Q: The target is phosphoribosyl-dephospho-CoA transferase from Alteribacillus.

Target sequence: MEIRPHDLLAFEHMNDLLFGETPPGWVKGSVAKTPYVVVRRAPITNNCVPVGMRGTERSHRLKALLPLDKIKARYSPEYITKHRLWHEVDKKRLELPVLKGLDAMDRIFSGEGLSWGVTGSAGFELVTGIHTVSISSDLDVIVRTNHMMLETAMYLYEEFQRLPFRVDVHMEGQAGAFALNEYVQNTGKILLRTKQGPQLVFDPWKQEEKAVL

Starting minibinder: SILSLFTDDELRAMLRTLSAMYNAVEAEENAKWAENKGYVARLNQALRDGDAEGAAYNRGISDRLRAIINGLVQIKRAIEIARHYVLKELRRRQ

Backbone model:
Amino acid sequence: MEIRPHDLLAFEHMNDLLFGETPPGWVKGSVAKTPYVVVRRAPITNNCVPVGMRGTERSHRLKALLPLDKIKARYSPEYITKHRLWHEVDKKRLELPVLKGLDAMDRIFSGEGLSWGVTGSAGFELVTGIHTVSISSDLDVIVRTNHMMLETAMYLYEEFQRLPFRVDVHMEGQAGAFALNEYVQNTGKILLRTKQGPQLVFDPWKQEEKAVL
Amino acid sequence: SILSLFTDDELRAMLRTLSAMYNAVEAEENAKWAENKGYVARLNQALRDGDAEGAAYNRGISDRLRAIINGLVQIKRAIEIARHYVLKELRRRQ
């Protein structure tokens, strides 16, 4: 089973998590309510997955480690779209723009023959059932591919601009992750997020040779 | 747009030409990456050897190759943008 950034991991107890510092008071309540964490872009070491947790406020963010043997379930962003989890959501929740728009998103990606996944607040709500999405929420999605021609990216960007909500598309290639919007709009270097940290690159699809010193 | 003045066949011929140009530029880019790999290897060896002049020489060539590569990437982007607008016009006609 491959664990990738943006996967949601279910666990059982707060004591399953390893914290680098004393967890803030909000953490206990969040674990009791929704024992889920999100995989971070960092190496798995000592059989522990680097994870993040969010509470109800923007400042509520916590880095932790989750041992592999404490994972109860794994839900990828692509699991959500493969099973169309939004079709099982209460009809009142589907009135929220980003949830209502998932059928259109599915048609757009399917029309280009692209696999995609839902992450962020929409992904969290679709997996956990906890109401996380608001009327003003952005939709965070992931596209994992070895390459995408710029004309395809431009087409997606234009289609998503017509939606009544903002779409943040995270591209995941062999060299790292980058934003679709930046790929389409930027004529210079693009911010590539790698396991070793962020880099500015001209071609986000290619891994550059670097001097060792 | 002015692309509306062309037939479907003319637009598809434009796509074929743009794709051939893209492939030629990509082949040149790949050749420059392969060339740069050699100069980075020589740079790394010079650094291990404490050869400051060899390090500066190989770094200079690598920097120039990377500048050429960045230009080729921009040419590829220009071709892709052109294909985008041709494809957009063909879609409009459906």

A: All structures and outcomes here are model predictions, not experimental measurements.

Q: Trp33, in the binder's first helix, rests against target Glu208. Is the binder improved by arginine in its place?

A: It appears so in the predictions, and this variant becomes the template. Arg33 forms salt bridges with target Asp203 and Glu208. A positive charge probably suits this largely acidic loop, even though it lies against target Lys206.

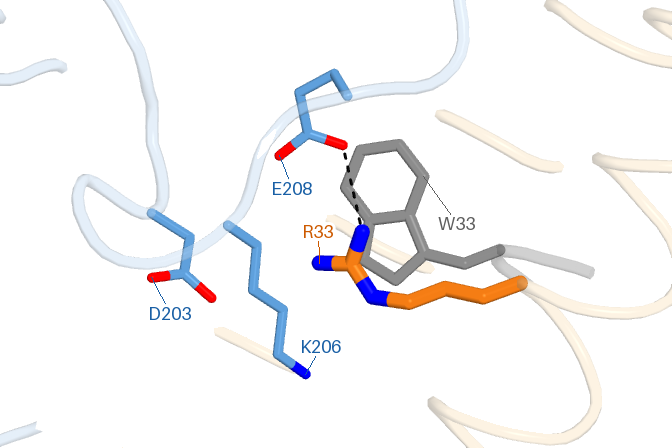
Arginine in place of Trp33 beside target Asp203, Lys206 and Glu208, with the old side chain gray, the new one orange and target residues blue. Dashes in these pictures mark polar contacts in a single prediction; only those that persist from model to model count as bonds in the text.

Q: Binder Glu29 pairs with target Lys206 but sits near Asp203. Glu80, in the second helix, contacts target Met149 and Leu150, close to Glu151. How do aspartate in place of Glu29 and glutamine in place of Glu80 rate?

A: They are predicted to help, and both join the template. Asp29 keeps the same neighbors, while Gln80 lies against target Leu150 and Glu151. Binder Glu26 gains a salt bridge to target Lys206, though binder Arg33 and Arg66 lose theirs to Glu208. Relieving repulsion with Glu151 is a plausible reason, but neither substitution is isolated.

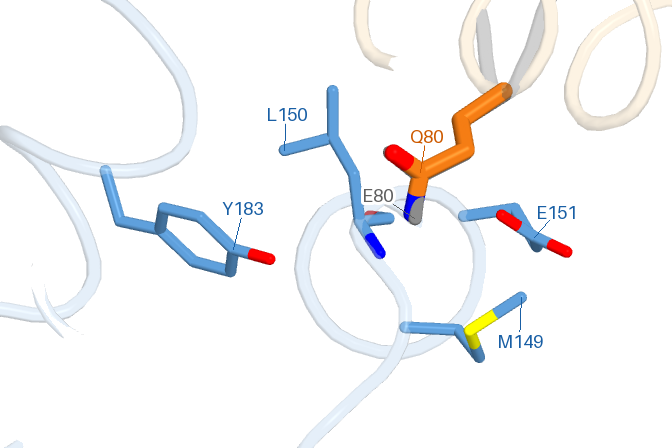
Glutamine in place of Glu80, with target Met149, Leu150, Glu151 and Tyr183.

Q: Binder Val40 touches target Glu209 and Lys210. Arg77, in the second helix, contacts target Leu150 and hydrogen-bonds to the backbone of Tyr183, Val184 and Asn186. Would I regret ordering isoleucine in place of Val40 with serine in place of Arg77?

A: Probably; predicted binding gets far worse. The binder shifts, leaving Ile40 on target Lys210 and Ser77 on Phe202, and first-helix contacts with target Met149, Asp203 and Lys206 disappear. Serine may be too short to reach Leu150, though the bulkier isoleucine could also contribute.

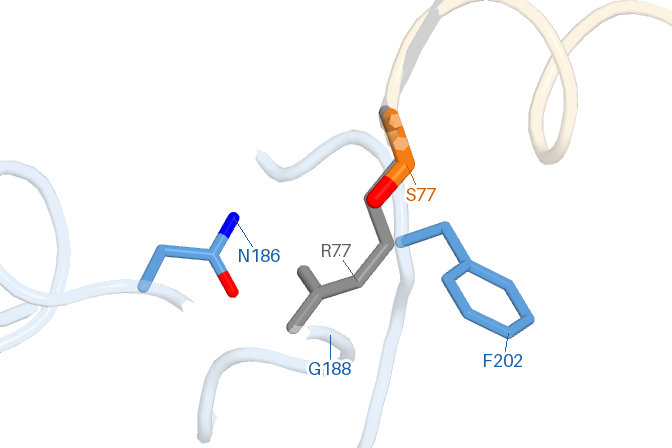
Serine in place of Arg77, with the old binder overlaid on the new pose, near target Asn186, Gly188 and Phe202.

Q: Binder Val73 sits against target Phe202 and Asp203, and Gln80 against Leu150 and Glu151. Do lysine in place of Val73 and glutamate in place of Gln80 reduce affinity?

A: Yes, predicted affinity falls sharply. Lys73 keeps both contacts and hydrogen-bonds to the backbone of target Phe202, while Glu80 returns a negative charge beside Glu151. That repulsion may be costly, as may a charge against the Phe202 ring.

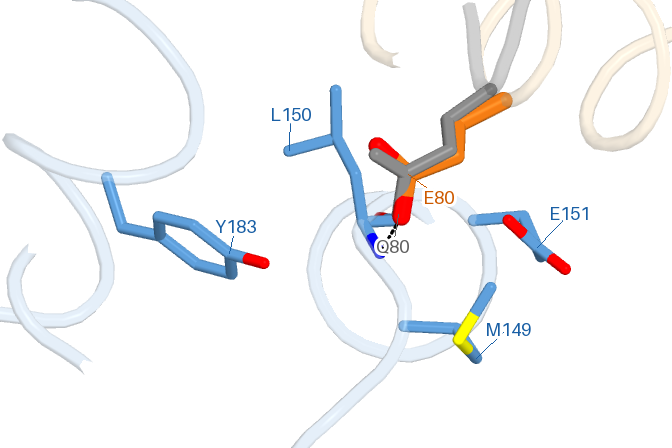
Glutamate in place of Gln80, with target Met149, Leu150, Glu151 and Tyr183.

Q: Near the second helix's end, binder Lys88 pairs with target Glu158, and Arg91 leans on Tyr155. With alanine in place of Lys88 and lysine in place of Arg91, would the binder lose grip?

A: Yes, its grip is expected to loosen. Ala88 has no lasting contact, and Lys91 only grazes target Tyr155. Losing the salt bridge, arginine's flat group against the ring, or both could explain it.

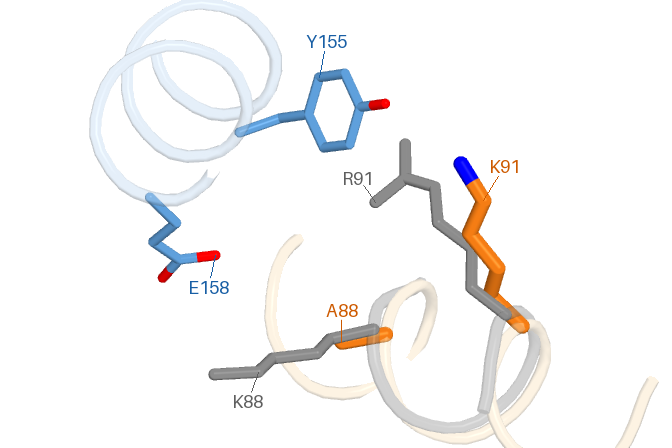
Alanine in place of Lys88 and lysine in place of Arg91, with target Tyr155 and Glu158.

Q: Binder Tyr22, in the first helix, touches target Met149, while Arg59, in the second, has no stable partner. Are valine in place of Tyr22 and phenylalanine in place of Arg59 likely to make the binder stickier?

A: No, it is predicted to be less sticky. Neither new residue holds a target contact. Valine is probably too short to reach Met149, although an indirect effect of Phe59 remains possible.

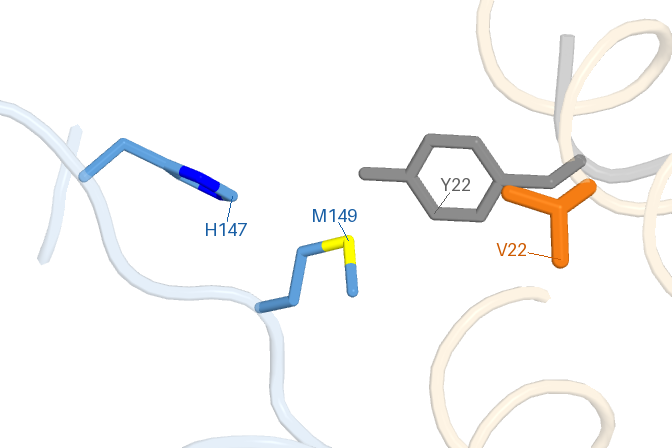
Valine in place of Tyr22, with target His147 and Met149.

Q: Binder His84 lies against target Glu151 and Met154 and hydrogen-bonds to Glu158; Leu87 just brushes Glu151. Is the binder improved by phenylalanine in place of His84 and lysine in place of Leu87?

A: Computationally, it appears so, and this is the new template. Phe84 spreads across target Glu151, Met154, Tyr155 and Glu158, while Lys87 forms a salt bridge with Glu151. Broader coverage of this target helix and the added charge pair may both contribute.

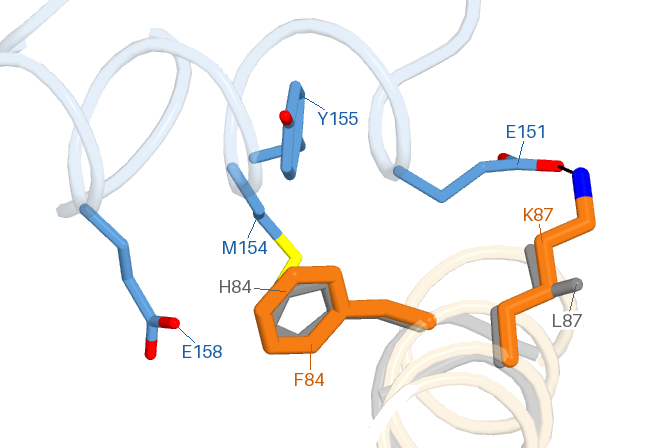
Phenylalanine in place of His84 and lysine in place of Leu87, with target Glu151, Met154, Tyr155 and Glu158.

Q: Binder Arg83 forms a salt bridge with target Glu151, next to the patch Phe84 covers. Does glutamine in place of both Arg83 and Phe84 help, hurt or make no difference?

A: It hurts badly in the predictions. The binder cannot be placed with confidence, so its new contacts are unknown. Removing a charge pair and an aromatic ring together presumably undermines this part of the interface.

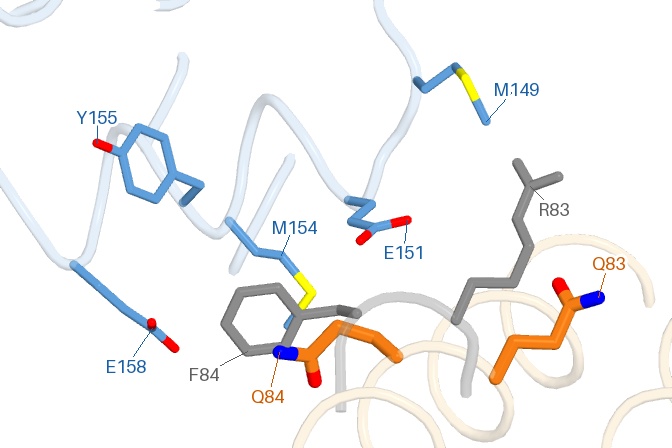
Glutamine in place of Arg83 and Phe84, with target Met149, Glu151, Met154, Tyr155 and Glu158.

Q: In the binder's first helix, Glu26 pairs with target Lys206, and Arg48 skims Val212. Would I regret arginine in place of Glu26 with lysine in place of Arg48?

A: Probably; modelled binding worsens. Neither replacement keeps a stable contact. Reversing the charge facing target Lys206 seems the likelier cause, since Arg48 makes so little contact.

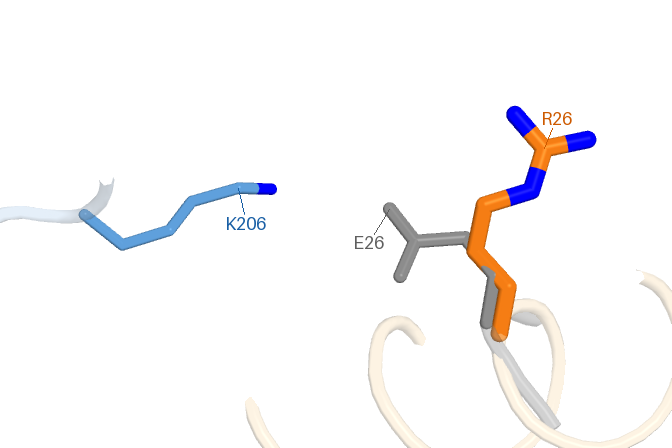
Arginine in place of Glu26, with target Lys206.

Q: Binder Leu47 touches target Leu213, and Arg77 still has its Leu150 contact and backbone hydrogen bonds. Do lysine in place of Leu47 and tyrosine in place of Arg77 reduce affinity?

A: No, predicted affinity stays about the same, so the template stands. Lys47 retains target Leu213 and hydrogen-bonds to the backbone of Val212. Tyr77 lies against target Leu150, Tyr183 and Asn186 and bonds to Phe202's backbone, perhaps making up for arginine's contacts.

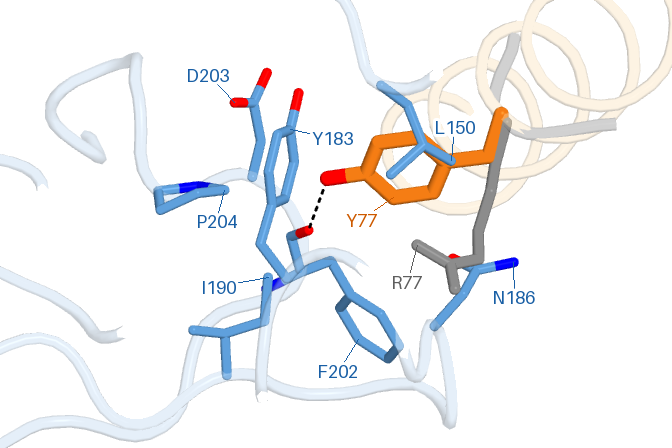
Tyrosine in place of Arg77, with target Leu150, Tyr183, Asn186 and Phe202 among its neighbors.

Q: With glutamine in place of binder Arg77 alone, in that same spot beside target Leu150, would the grip weaken?

A: No, the computed grip is much the same, and Arg77 stays. Gln77 keeps only the contact with target Leu150. The backbone hydrogen bonds therefore look dispensable, whereas reaching Leu150, which serine fails to do, may matter.

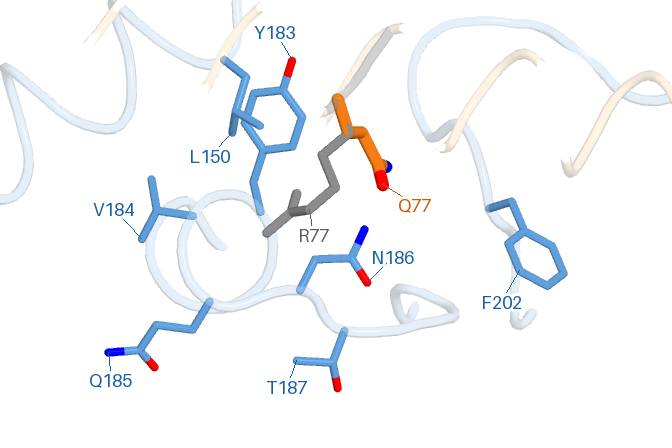
Glutamine in place of Arg77, with target Leu150, Tyr183 through Thr187, and Phe202.

Q: Binder Asn70 touches target Phe202, and Phe84 covers the target helix around Met154. Are aspartate in place of Asn70 and tyrosine in place of Phe84 likely to add stickiness?

A: No, the prediction is essentially unchanged, and neither is kept. Asp70 still touches target Phe202. Tyr84 covers target Glu151, Met154 and Tyr155 and hydrogen-bonds to Glu158. Both roughly preserve the old shape, which may explain the tolerance.

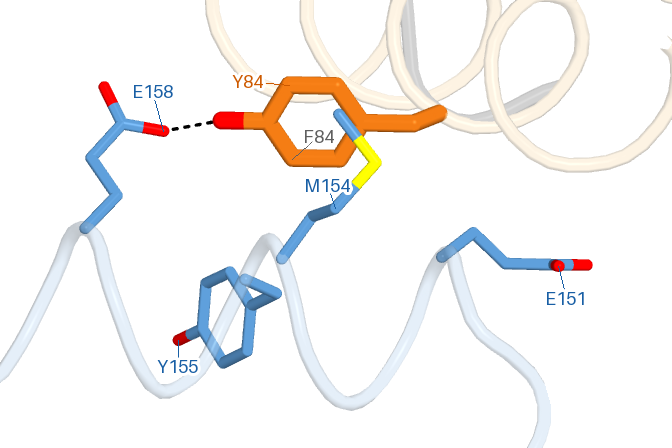
Tyrosine in place of Phe84, with target Glu151, Met154, Tyr155 and Glu158.

Q: Binder Tyr22 meets target Met149, and Arg83 pairs with Glu151. Do aspartate in place of Tyr22 and histidine in place of Arg83 improve the binder?

A: It appears not; predicted binding is far worse. Asp22 hardly reaches target Met149, and His83 offers Glu151 a hydrogen bond instead of a salt bridge. Binder Gln80 and Arg91 also lose contact with target Glu151 and Tyr155, respectively. Either shorter side chain could be responsible.

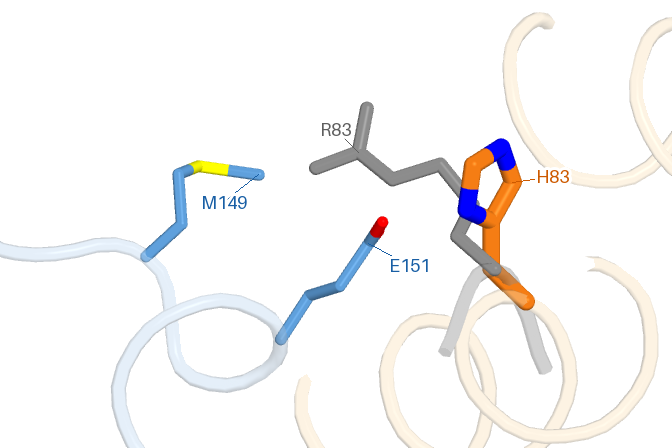
Histidine in place of Arg83, with target Met149 and Glu151.

Q: Binder Gln74 lightly touches target Thr187, Gly188 and Phe202, while Phe84 spans Glu151 to Glu158. How do threonine in place of Gln74 and methionine in place of Phe84 rate?

A: They are predicted to hurt greatly. Thr74 has no persistent contact, and Met84 reaches only target Glu151 and Met154. A flexible chain may cover this surface less well than a ring, though threonine, which favors helices less, could share the blame.

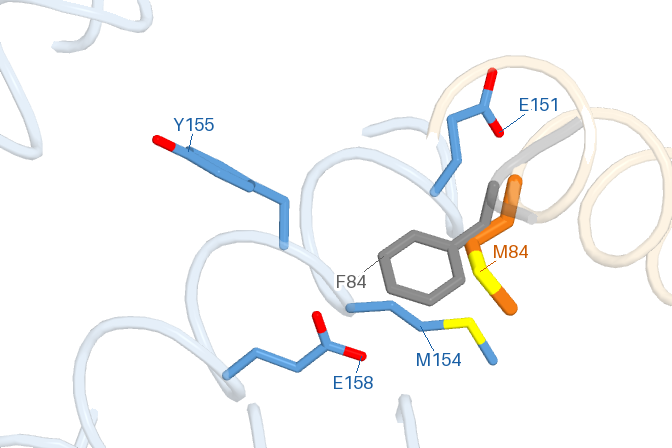
Methionine in place of Phe84, with target Glu151, Met154, Tyr155 and Glu158.

Q: Binder Leu47 rests on Leu213, at the target's tail. Would I regret isoleucine in place of Leu47?

A: Not really; expected binding barely changes, and leucine stays. Ile47 loses target Leu213 and only grazes Val212, suggesting that this peripheral contact contributes little.

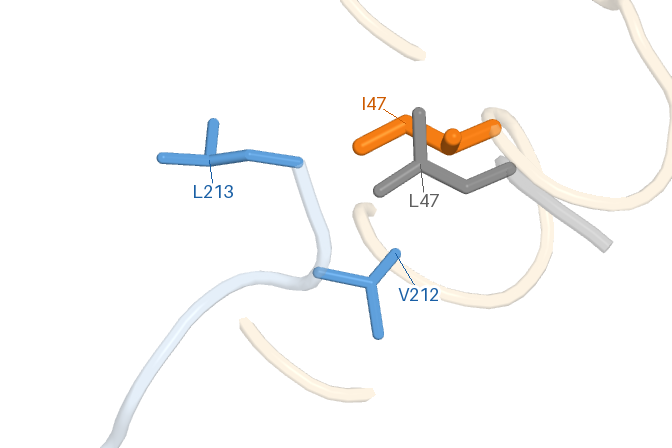
Isoleucine in place of Leu47, with target Val212 and Leu213.

Q: Binder Asn30, in the first helix, hydrogen-bonds to target Lys206. Does aspartate in place of Asn30 reduce affinity?

A: No, it leaves predicted affinity about as it is, and it is not adopted. Asp30 forms a salt bridge with target Lys206. That lysine already pairs with binder Glu26, so another acid may add little.

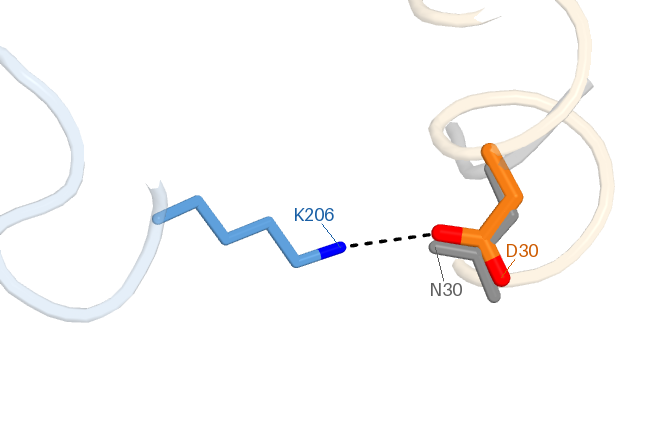
Aspartate in place of Asn30, with target Lys206.

Q: Which design is best overall?

A: The template carrying Asp29, Arg33, Gln80, Phe84 and Lys87. Its predicted binding is far better than the starting design's, with a confidently modelled interface.

Final sequence: SILSLFTDDELRAMLRTLSAMYNAVEAEDNAKRAENKGYVARLNQALRDGDAEGAAYNRGISDRLRAIINGLVQIKRAIQIARFYVKKELRRRQ

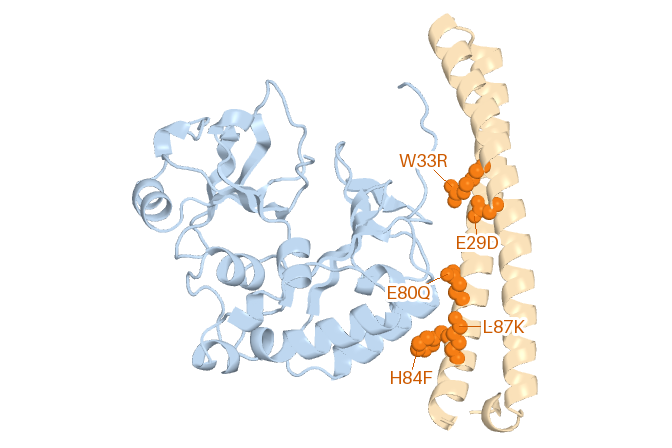
The final complex, with the target pale blue, the binder pale orange and side chains differing from the start as orange spheres.

Q: What does this target want from a binder?

A: Along the target helix from Glu151 to Glu158, the predictions favor phenylalanine or tyrosine at binder position 84, positive residues at 83, 87 and 88, neutral glutamine at 80, and arginine at 91 against target Tyr155. Binder position 77 seems to need enough length to reach target Leu150, and position 22 a large side chain against Met149.

At the target's terminal loop, they favor binder Arg33 near target Asp203, an acid at binder position 26 facing Lys206, and keeping binder Val73 against Phe202. Binder positions 30, 47 and 70 tolerate the substitutions tried.

The predictions argue against placing like charges beside target Glu151, shortening binder residues 22, 77 or 83 until their contacts are lost, and giving up the ring at 84. Most of this evidence comes from paired substitutions, so individual contributions remain inferences.